The target is dihydrodiol dehydrogenase from Pseudomonadota, possibly a single domain of it: MSGETTTPITELAAPFGQEIQLHDVALEDGVKMMRVRIRERSRFTVFDIDPATAKAWGHAMTAWAEATGTLTGMFEDTQND

The starting binder is an antibody Fv: VH: EVQLVQSGAEVKKPGASVKVSCKASGYTFTRYWMYWVRQAPGQGLEWIGEIHPGTGSTNFNEKFKSRATLTVDTSTSTAYLELSSLRSEDTAVYYCARRPVRYYWGQGTLVTVSS VL: DIQMTQSPSSLSASVGDRVTITCKASQNIEFDLAWFQQKPGKAPKGLIRSASLLTSGVPSRFSGSGSGTDFTLTISSLQPEDFATYYCQQTYSDTWTFGQGTKVEIK

Predicted structure:
């Protein structure tokens, strides 16, 4: 629309009915953002994060998941693509 | 292996109700939405609604909101669609599916409404 | 309600052809568009979600594109098992609606 290009990256199902969508957003000036879009029924929460925020957040999430899944017998039935 | 097994075909008179069951196996029933569509003979798909077994939340096609009831029994991992005040136009194959991300479908249940 | 209009309603094609089906929404639905395949007597099968995300296990000859109001499903080289009816569905609004379907038949 305003010269930005948006491309879907993935979708994730959270366990309580939320759906998480990640989009690649490229602005005309070459700036890249990740758009996080969280669906709750017909309501959407949308915000953009830069690569540095995405990296830090992803690391923290991965570390937590590996520690918790290893200790608690993590779900084996995952349907996220 | 994810499986959804639906109840058998039904024949109903106008004005009656029908209750279609959808028994789930092979996944955590309470984690995913159960989505319902129907297809009249020779026609396209029509979304009825969905229910989240873990939260009880529902979304309905406005067309069906007054006549459709979606319920679950988590102890048997079974979802139910009940459609009341049946008309001949409700004759269709009714499908359940698990969503989001990857859809897994039931085999369909033919409901015939005739006088 | 958001109306979804597919074009064409039917088409005839040969194995190996490139097939393009379009779906137009009556208002902006961003990327909340799914494509389904259905063969006679069978339940539908999900192909694509979020307009362009291919479902695991679906052959790579299937692709989706578009955003906003105009969406396209493409089959790059039609195979015998691809003769079916294809539906789009928007999941943006409170009432989710399907397109009327596109029947792909053997020429």

The site consists mostly of strands, which carry Pro8, Glu11, Ala13, Glu19, Arg37 and Arg39, along with loop residues such as Pro15, Phe16 and Arg41. Numbering is sequential along each chain. Binder residues are marked VH or VL, and unmarked residues are the target's. All structures and binding effects here come from computation, not measurement. Each trial modifies the best design so far, the incumbent, and is compared with it.

We begin with VH R102Q and VL T91I. VH Arg102, in CDR-H3, grazes Gln79, while VL Thr91, in CDR-L3, hydrogen-bonds to Arg39 through both backbone and side chain. The pair is predicted to help binding and becomes the incumbent. VH Gln102 brushes Asn80 and Asp81, and VL Ile91 keeps the backbone bond while packing against Arg39. That packing may help, but the two changes cannot be credited separately.

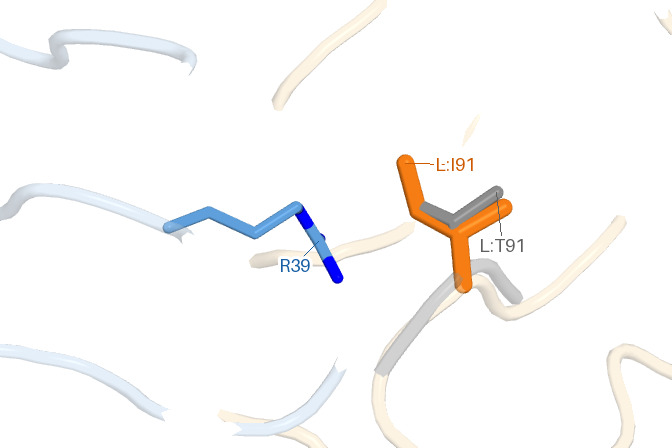
VL T91I beside Arg39, with the old side chain gray, the new one orange and target residues blue. In every panel, a dashed line is a polar contact in that particular model; the text counts only contacts that most of the models share.

VH G56L alters a CDR-H2 glycine that has no lasting target contact. Introducing it leaves predicted affinity about unchanged, and the incumbent stays. The leucine finds no partner either, so its hydrophobic bulk apparently goes unused.

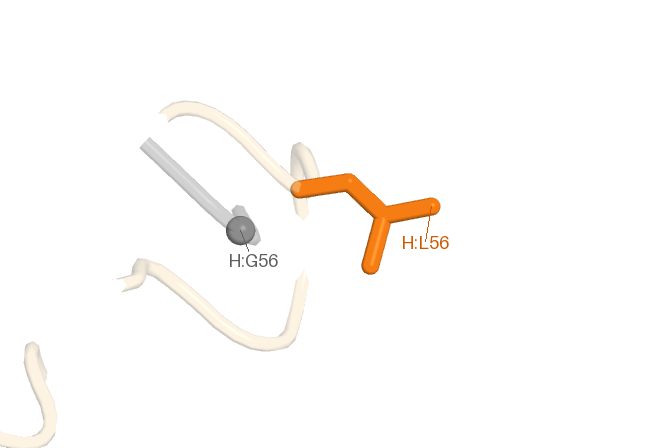
VH G56L, with no target residue near enough to draw.

VH R99S replaces a CDR-H3 arginine that forms a salt bridge with Glu19 while lying near the like-charged Arg39. Predicted binding trails the incumbent's by a wide margin. Serine makes no stable contact, which suggests that the bridge is worth much more than any repulsion costs.

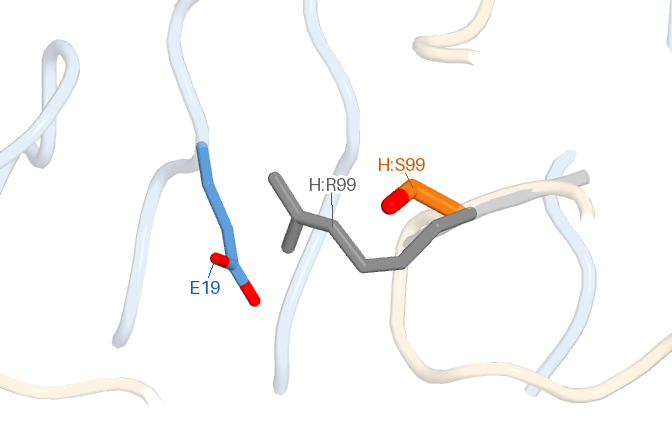
VH R99S with Glu19.

Next, VH R31G/P100R is combined with VL S93P. VH Arg31, in CDR-H1, bonds to the Ala13 backbone and rests on Pro15; VH Pro100 lies against Ala13 and Glu19; VL Ser93 skims Ser42. The combination badly hurts modelled binding and is dropped. VH Gly31 retains only glancing contact, VL Pro93 meets Ser42 and Phe44, and VH Arg100 bridges Glu11 and Glu19 but approaches Arg39. The whole binder shifts, and VH Trp33 leaves Gly17. New salt bridges, it seems, need not compensate for a disturbed fit.

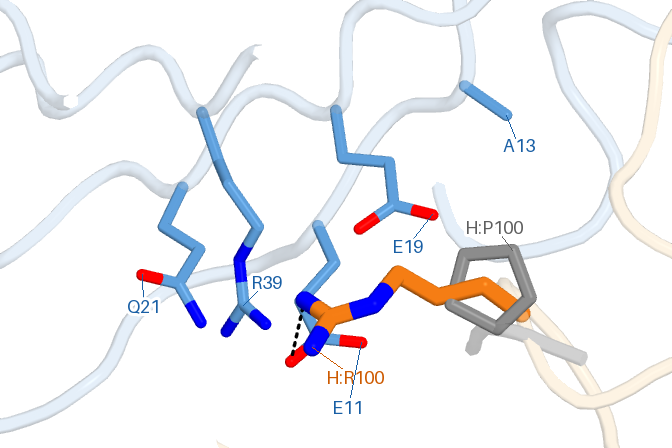
VH P100R with Glu11, Ala13, Glu19, Gln21 and Arg39.

VH T28S shortens a CDR-H1 residue that hydrogen-bonds to Asp77 through backbone and side chain. Expected affinity is essentially unchanged, so threonine stays. Serine only grazes Asp77, implying that these peripheral bonds contribute little.

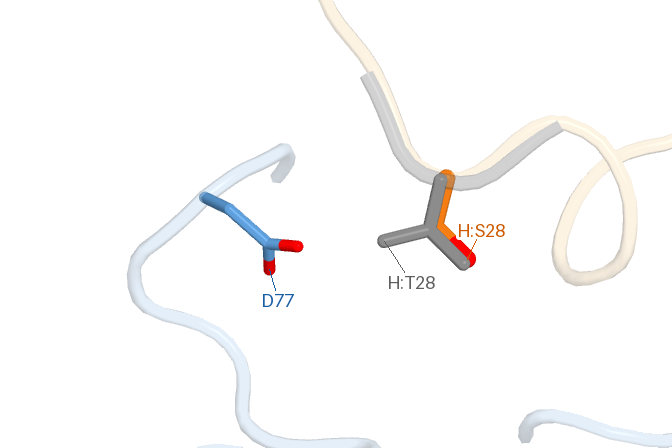
VH T28S with Asp77.

VL D32S removes a CDR-L1 carboxylate that bridges Arg37 and Arg39. The variant falls behind the incumbent in predicted binding. Serine holds neither arginine, probably because a short, neutral side chain cannot satisfy this positive patch.

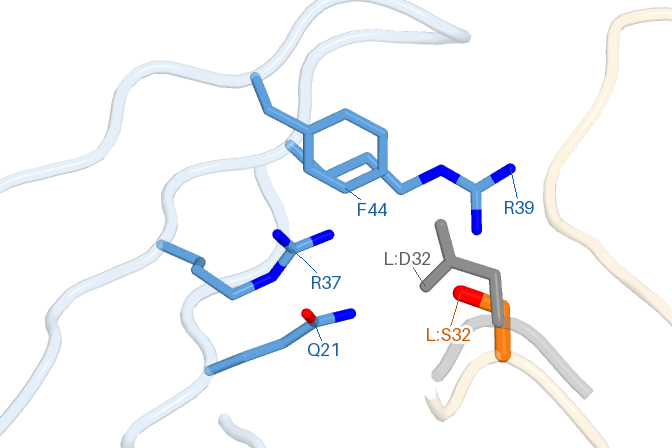
VL D32S with Gln21, Arg37, Arg39 and Phe44.

VH R31N/R99N changes the arginine on Ala13 and Pro15 together with the one paired to Glu19. This is computed to hurt binding severely and is set aside. VH Asn31 still lies on Pro15 but lacks the backbone bond, and VH Asn99 has no steady partner. Given the result with VH R99S, losing the Glu19 bridge could be explanation enough.

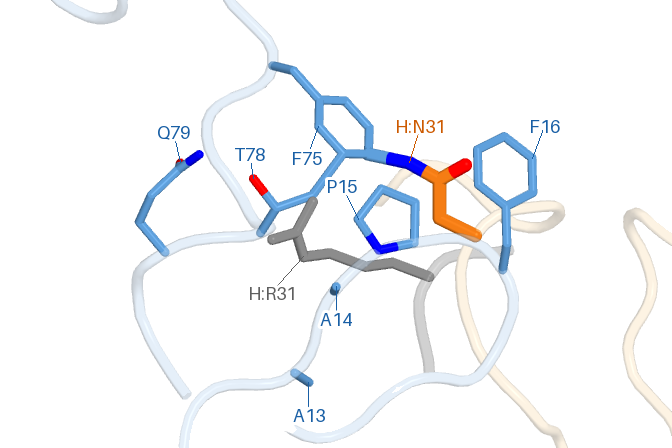
VH R31N with Ala13, Pro15 and neighboring target residues.

VL D32G returns to the aspartate between Arg37 and Arg39. Introducing it sharply decreases predicted affinity, so aspartate remains. Both bridges vanish, and VH contacts with Gly17 and Arg41 are lost too. Glycine may fare worse than serine because it loosens the loop as well as removing the charge.

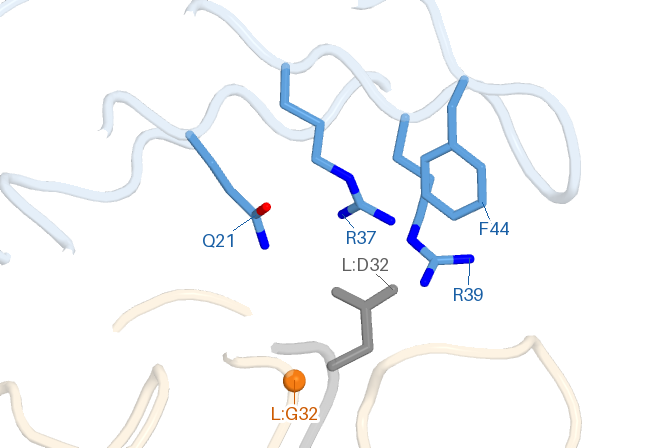
VL D32G with Gln21, Arg37, Arg39 and Phe44.

VH Y32G removes a CDR-H1 ring that leans on Ala13. Modelled binding resembles that of the incumbent, which is retained. Glycine makes no lasting contact, but VH Val101 and VL Ser50 now pack against Glu11. Either the ring contributes little or these adjustments offset its loss.

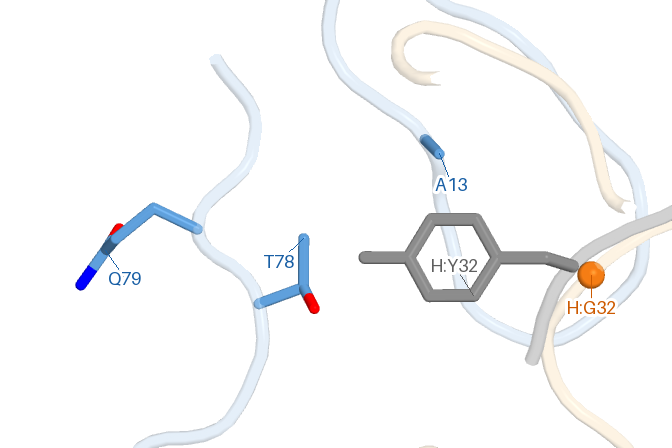
VH Y32G with Ala13, Thr78 and Gln79.

The next trial joins VH Y103H to VL I91T/W96H. VH Tyr103 has no steady target contact, VL Ile91 packs and bonds with Arg39, and VL Trp96 just reaches that arginine. The set is predicted to help binding and becomes the incumbent. The restored VL Thr91 keeps the backbone bond, and neither histidine holds the target. Elsewhere, VH Trp33 trades Gly17 for a hydrogen bond to Glu19, and VH Ser57 gains one to Arg41. The benefit may therefore be indirect, and no single change can claim it.

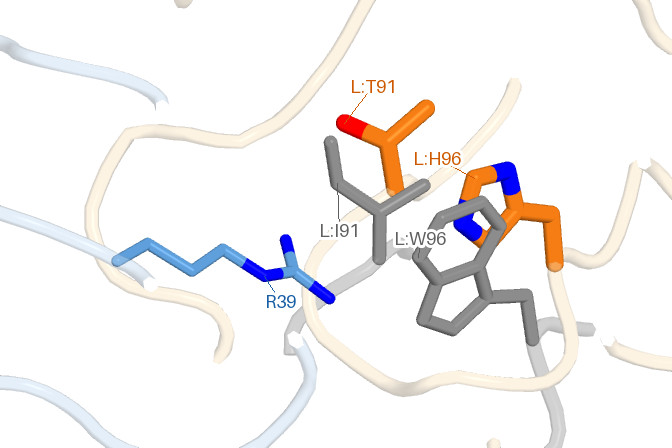
VL I91T/W96H with Arg39.

VH S57W replaces that CDR-H2 serine bonded to Arg41. Introducing it increases predicted affinity, and it is carried forward. Tryptophan spreads across Gly17, Glu40 and Arg41. A broad aromatic ring suits the exposed backbone of a glycine and the long side chain of an arginine, so this packing plausibly outweighs the lost hydrogen bond.

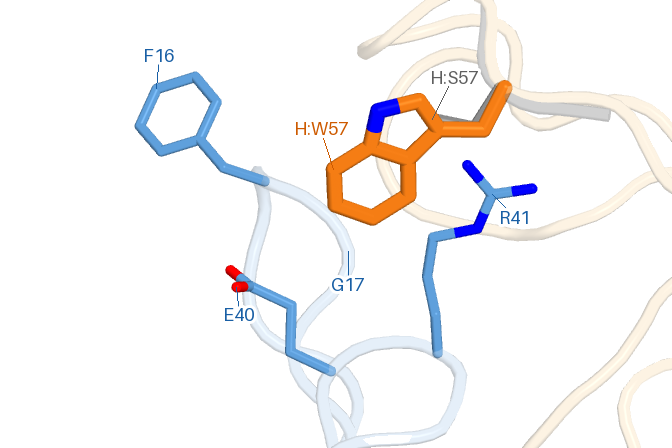
VH S57W with Phe16, Gly17, Glu40 and Arg41.

Now consider VH P100V with VL T91I/D94S. VH Pro100 sits on Ala13 and Glu19, VL Thr91 bonds to Arg39 through its backbone, and VL Asp94 lightly touches Arg39, Arg41 and Ser42. Computed binding falls far short of the incumbent's. VH Val100 and VL Ile91 preserve those contacts, while VL Ser94 brushes only Ser42. However, VH Val101 leaves Glu11 and Leu12, and VH Trp33 loses Glu19. Proline may have been holding CDR-H3 in shape, though the lost negative charge could also matter.

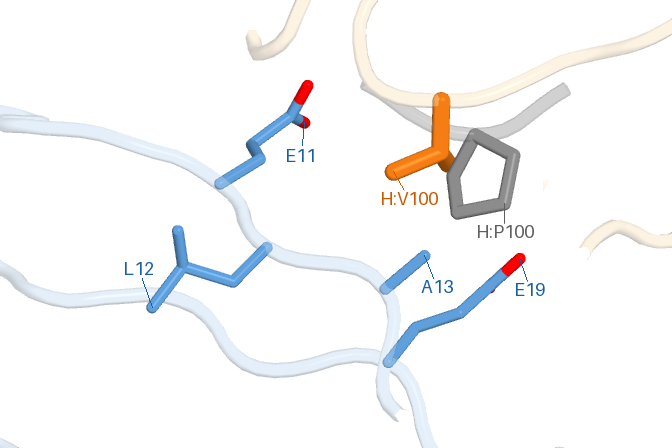
VH P100V with Glu11, Leu12, Ala13 and Glu19.

VH W57R is tried with VL D32E/R49S. VH Trp57 covers Gly17, Glu40 and Arg41; VL Asp32 holds Gln21, Arg37 and Arg39; and VL Arg49, a framework residue, bridges Glu11. Together the changes are predicted to hurt binding greatly and are discarded. VH Arg57 faces the like-charged Arg41. VL Glu32 keeps the aspartate's partners but comes close to Glu19, and VL Ser49 offers Glu11 only a hydrogen bond. Each worsens the charge matching, so all may contribute.

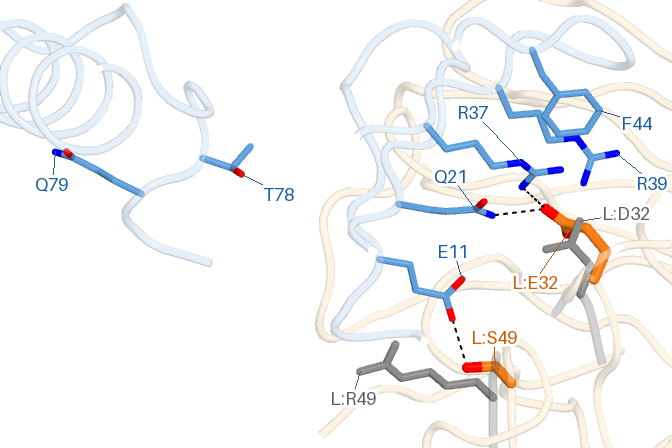
VL D32E/R49S with Glu11, Gln21, Arg37, Arg39 and nearby target residues.

VL F31R replaces a CDR-L1 ring nestled against Thr6, Pro8 and His23. Expected affinity decreases, and phenylalanine stays. Arginine only skims these residues, presumably because a flexible, charged chain fits this surface less well than a flat, nonpolar ring.

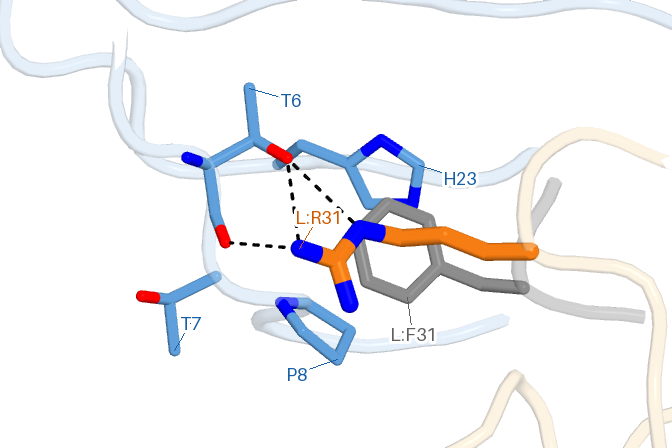
VL F31R with Thr6, Thr7, Pro8 and His23.

VH R31T changes the arginine that bonds to the Ala13 backbone and lies on Ala13 and Pro15. Predicted binding is on a par with the incumbent's, so the change is not adopted. Threonine keeps the packing without the bond, suggesting that neither the bond nor the charge is essential.

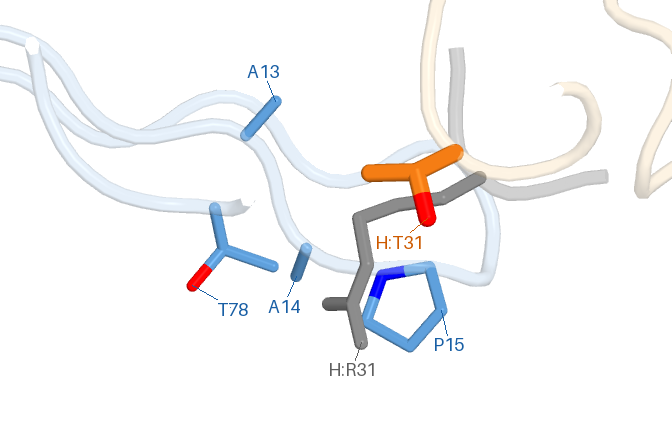
VH R31T with Ala13, Ala14, Pro15 and Thr78.

VH G26S alters a CDR-H1 glycine in faint contact with Asp81. It neither helps nor hurts modelled binding appreciably, and the incumbent stands. Serine has no steady partner, as might be expected at the rim of the site.

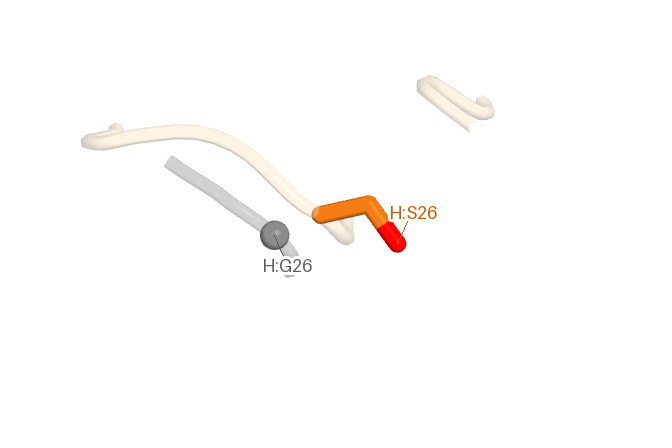
VH G26S, with no target residue within drawing range.

VL R49G/S52L/L53I changes the arginine paired with Glu11 and two CDR-L2 residues: VL Ser52 grazes Pro8, and VL Leu53 lies along Pro8, Ile9 and Thr10. Introducing the set lowers predicted affinity, and it is not kept. VL Leu52 gains packing on Pro8, but VL Gly49 loses Glu11 and VL Ile53 loses Ile9. The missing salt bridge is a likely cause, though it is not tested alone.

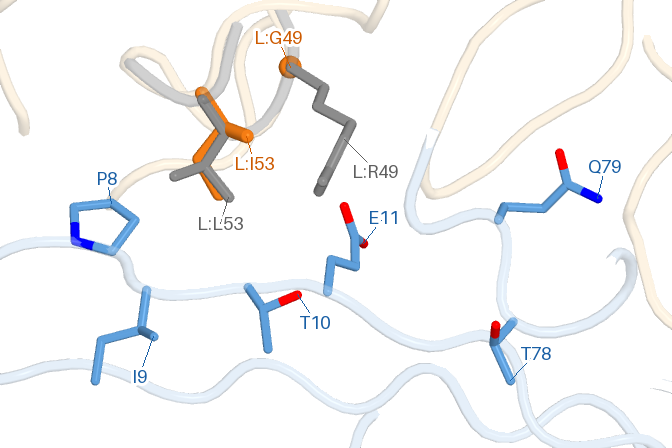
VL R49G/L53I with Pro8, Ile9, Thr10, Glu11, Thr78 and Gln79.

The best design carries VH S57W/R102Q/Y103H and VL W96H, with VL position 91 back at threonine. It has a confidently modelled interface and is predicted to bind far better than the start: VH: EVQLVQSGAEVKKPGASVKVSCKASGYTFTRYWMYWVRQAPGQGLEWIGEIHPGTGWTNFNEKFKSRATLTVDTSTSTAYLELSSLRSEDTAVYYCARRPVQHYWGQGTLVTVSS VL: DIQMTQSPSSLSASVGDRVTITCKASQNIEFDLAWFQQKPGKAPKGLIRSASLLTSGVPSRFSGSGSGTDFTLTISSLQPEDFATYYCQQTYSDTHTFGQGTKVEIK

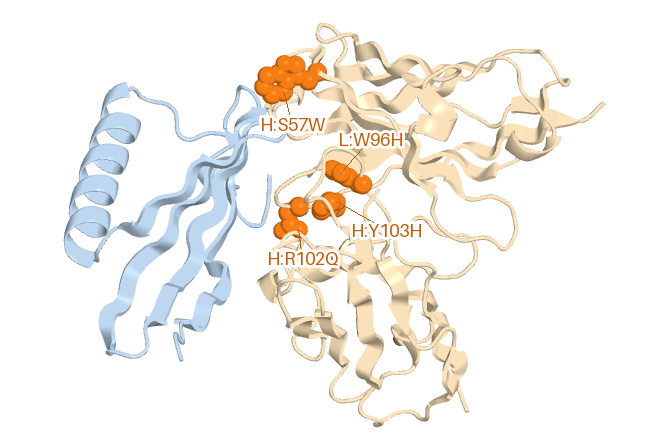
The whole final complex, with the target pale blue, the binder pale orange and side chains that differ from the start as orange spheres.

For this target, the predictions favor matched charges flanked by aromatic packing. The clearest charge requirements are arginine at VH 99 for Glu19 and aspartate at VL 32 for Arg37 and Arg39. The favored rings are tryptophan at VH 57, over Gly17, Glu40 and Arg41, and phenylalanine at VL 31, on Thr6, Pro8 and His23. Arginine at VL 49, facing Glu11, and proline at VH 100 also look worth keeping, although that evidence comes only from combined changes. VH positions 26, 28, 31, 32 and 56 tolerate the single changes tried, without gain. The predictions argue against replacing the central charges with small neutral residues, swapping the favored rings for arginine, and, more tentatively, placing new charges beside like charges on the target.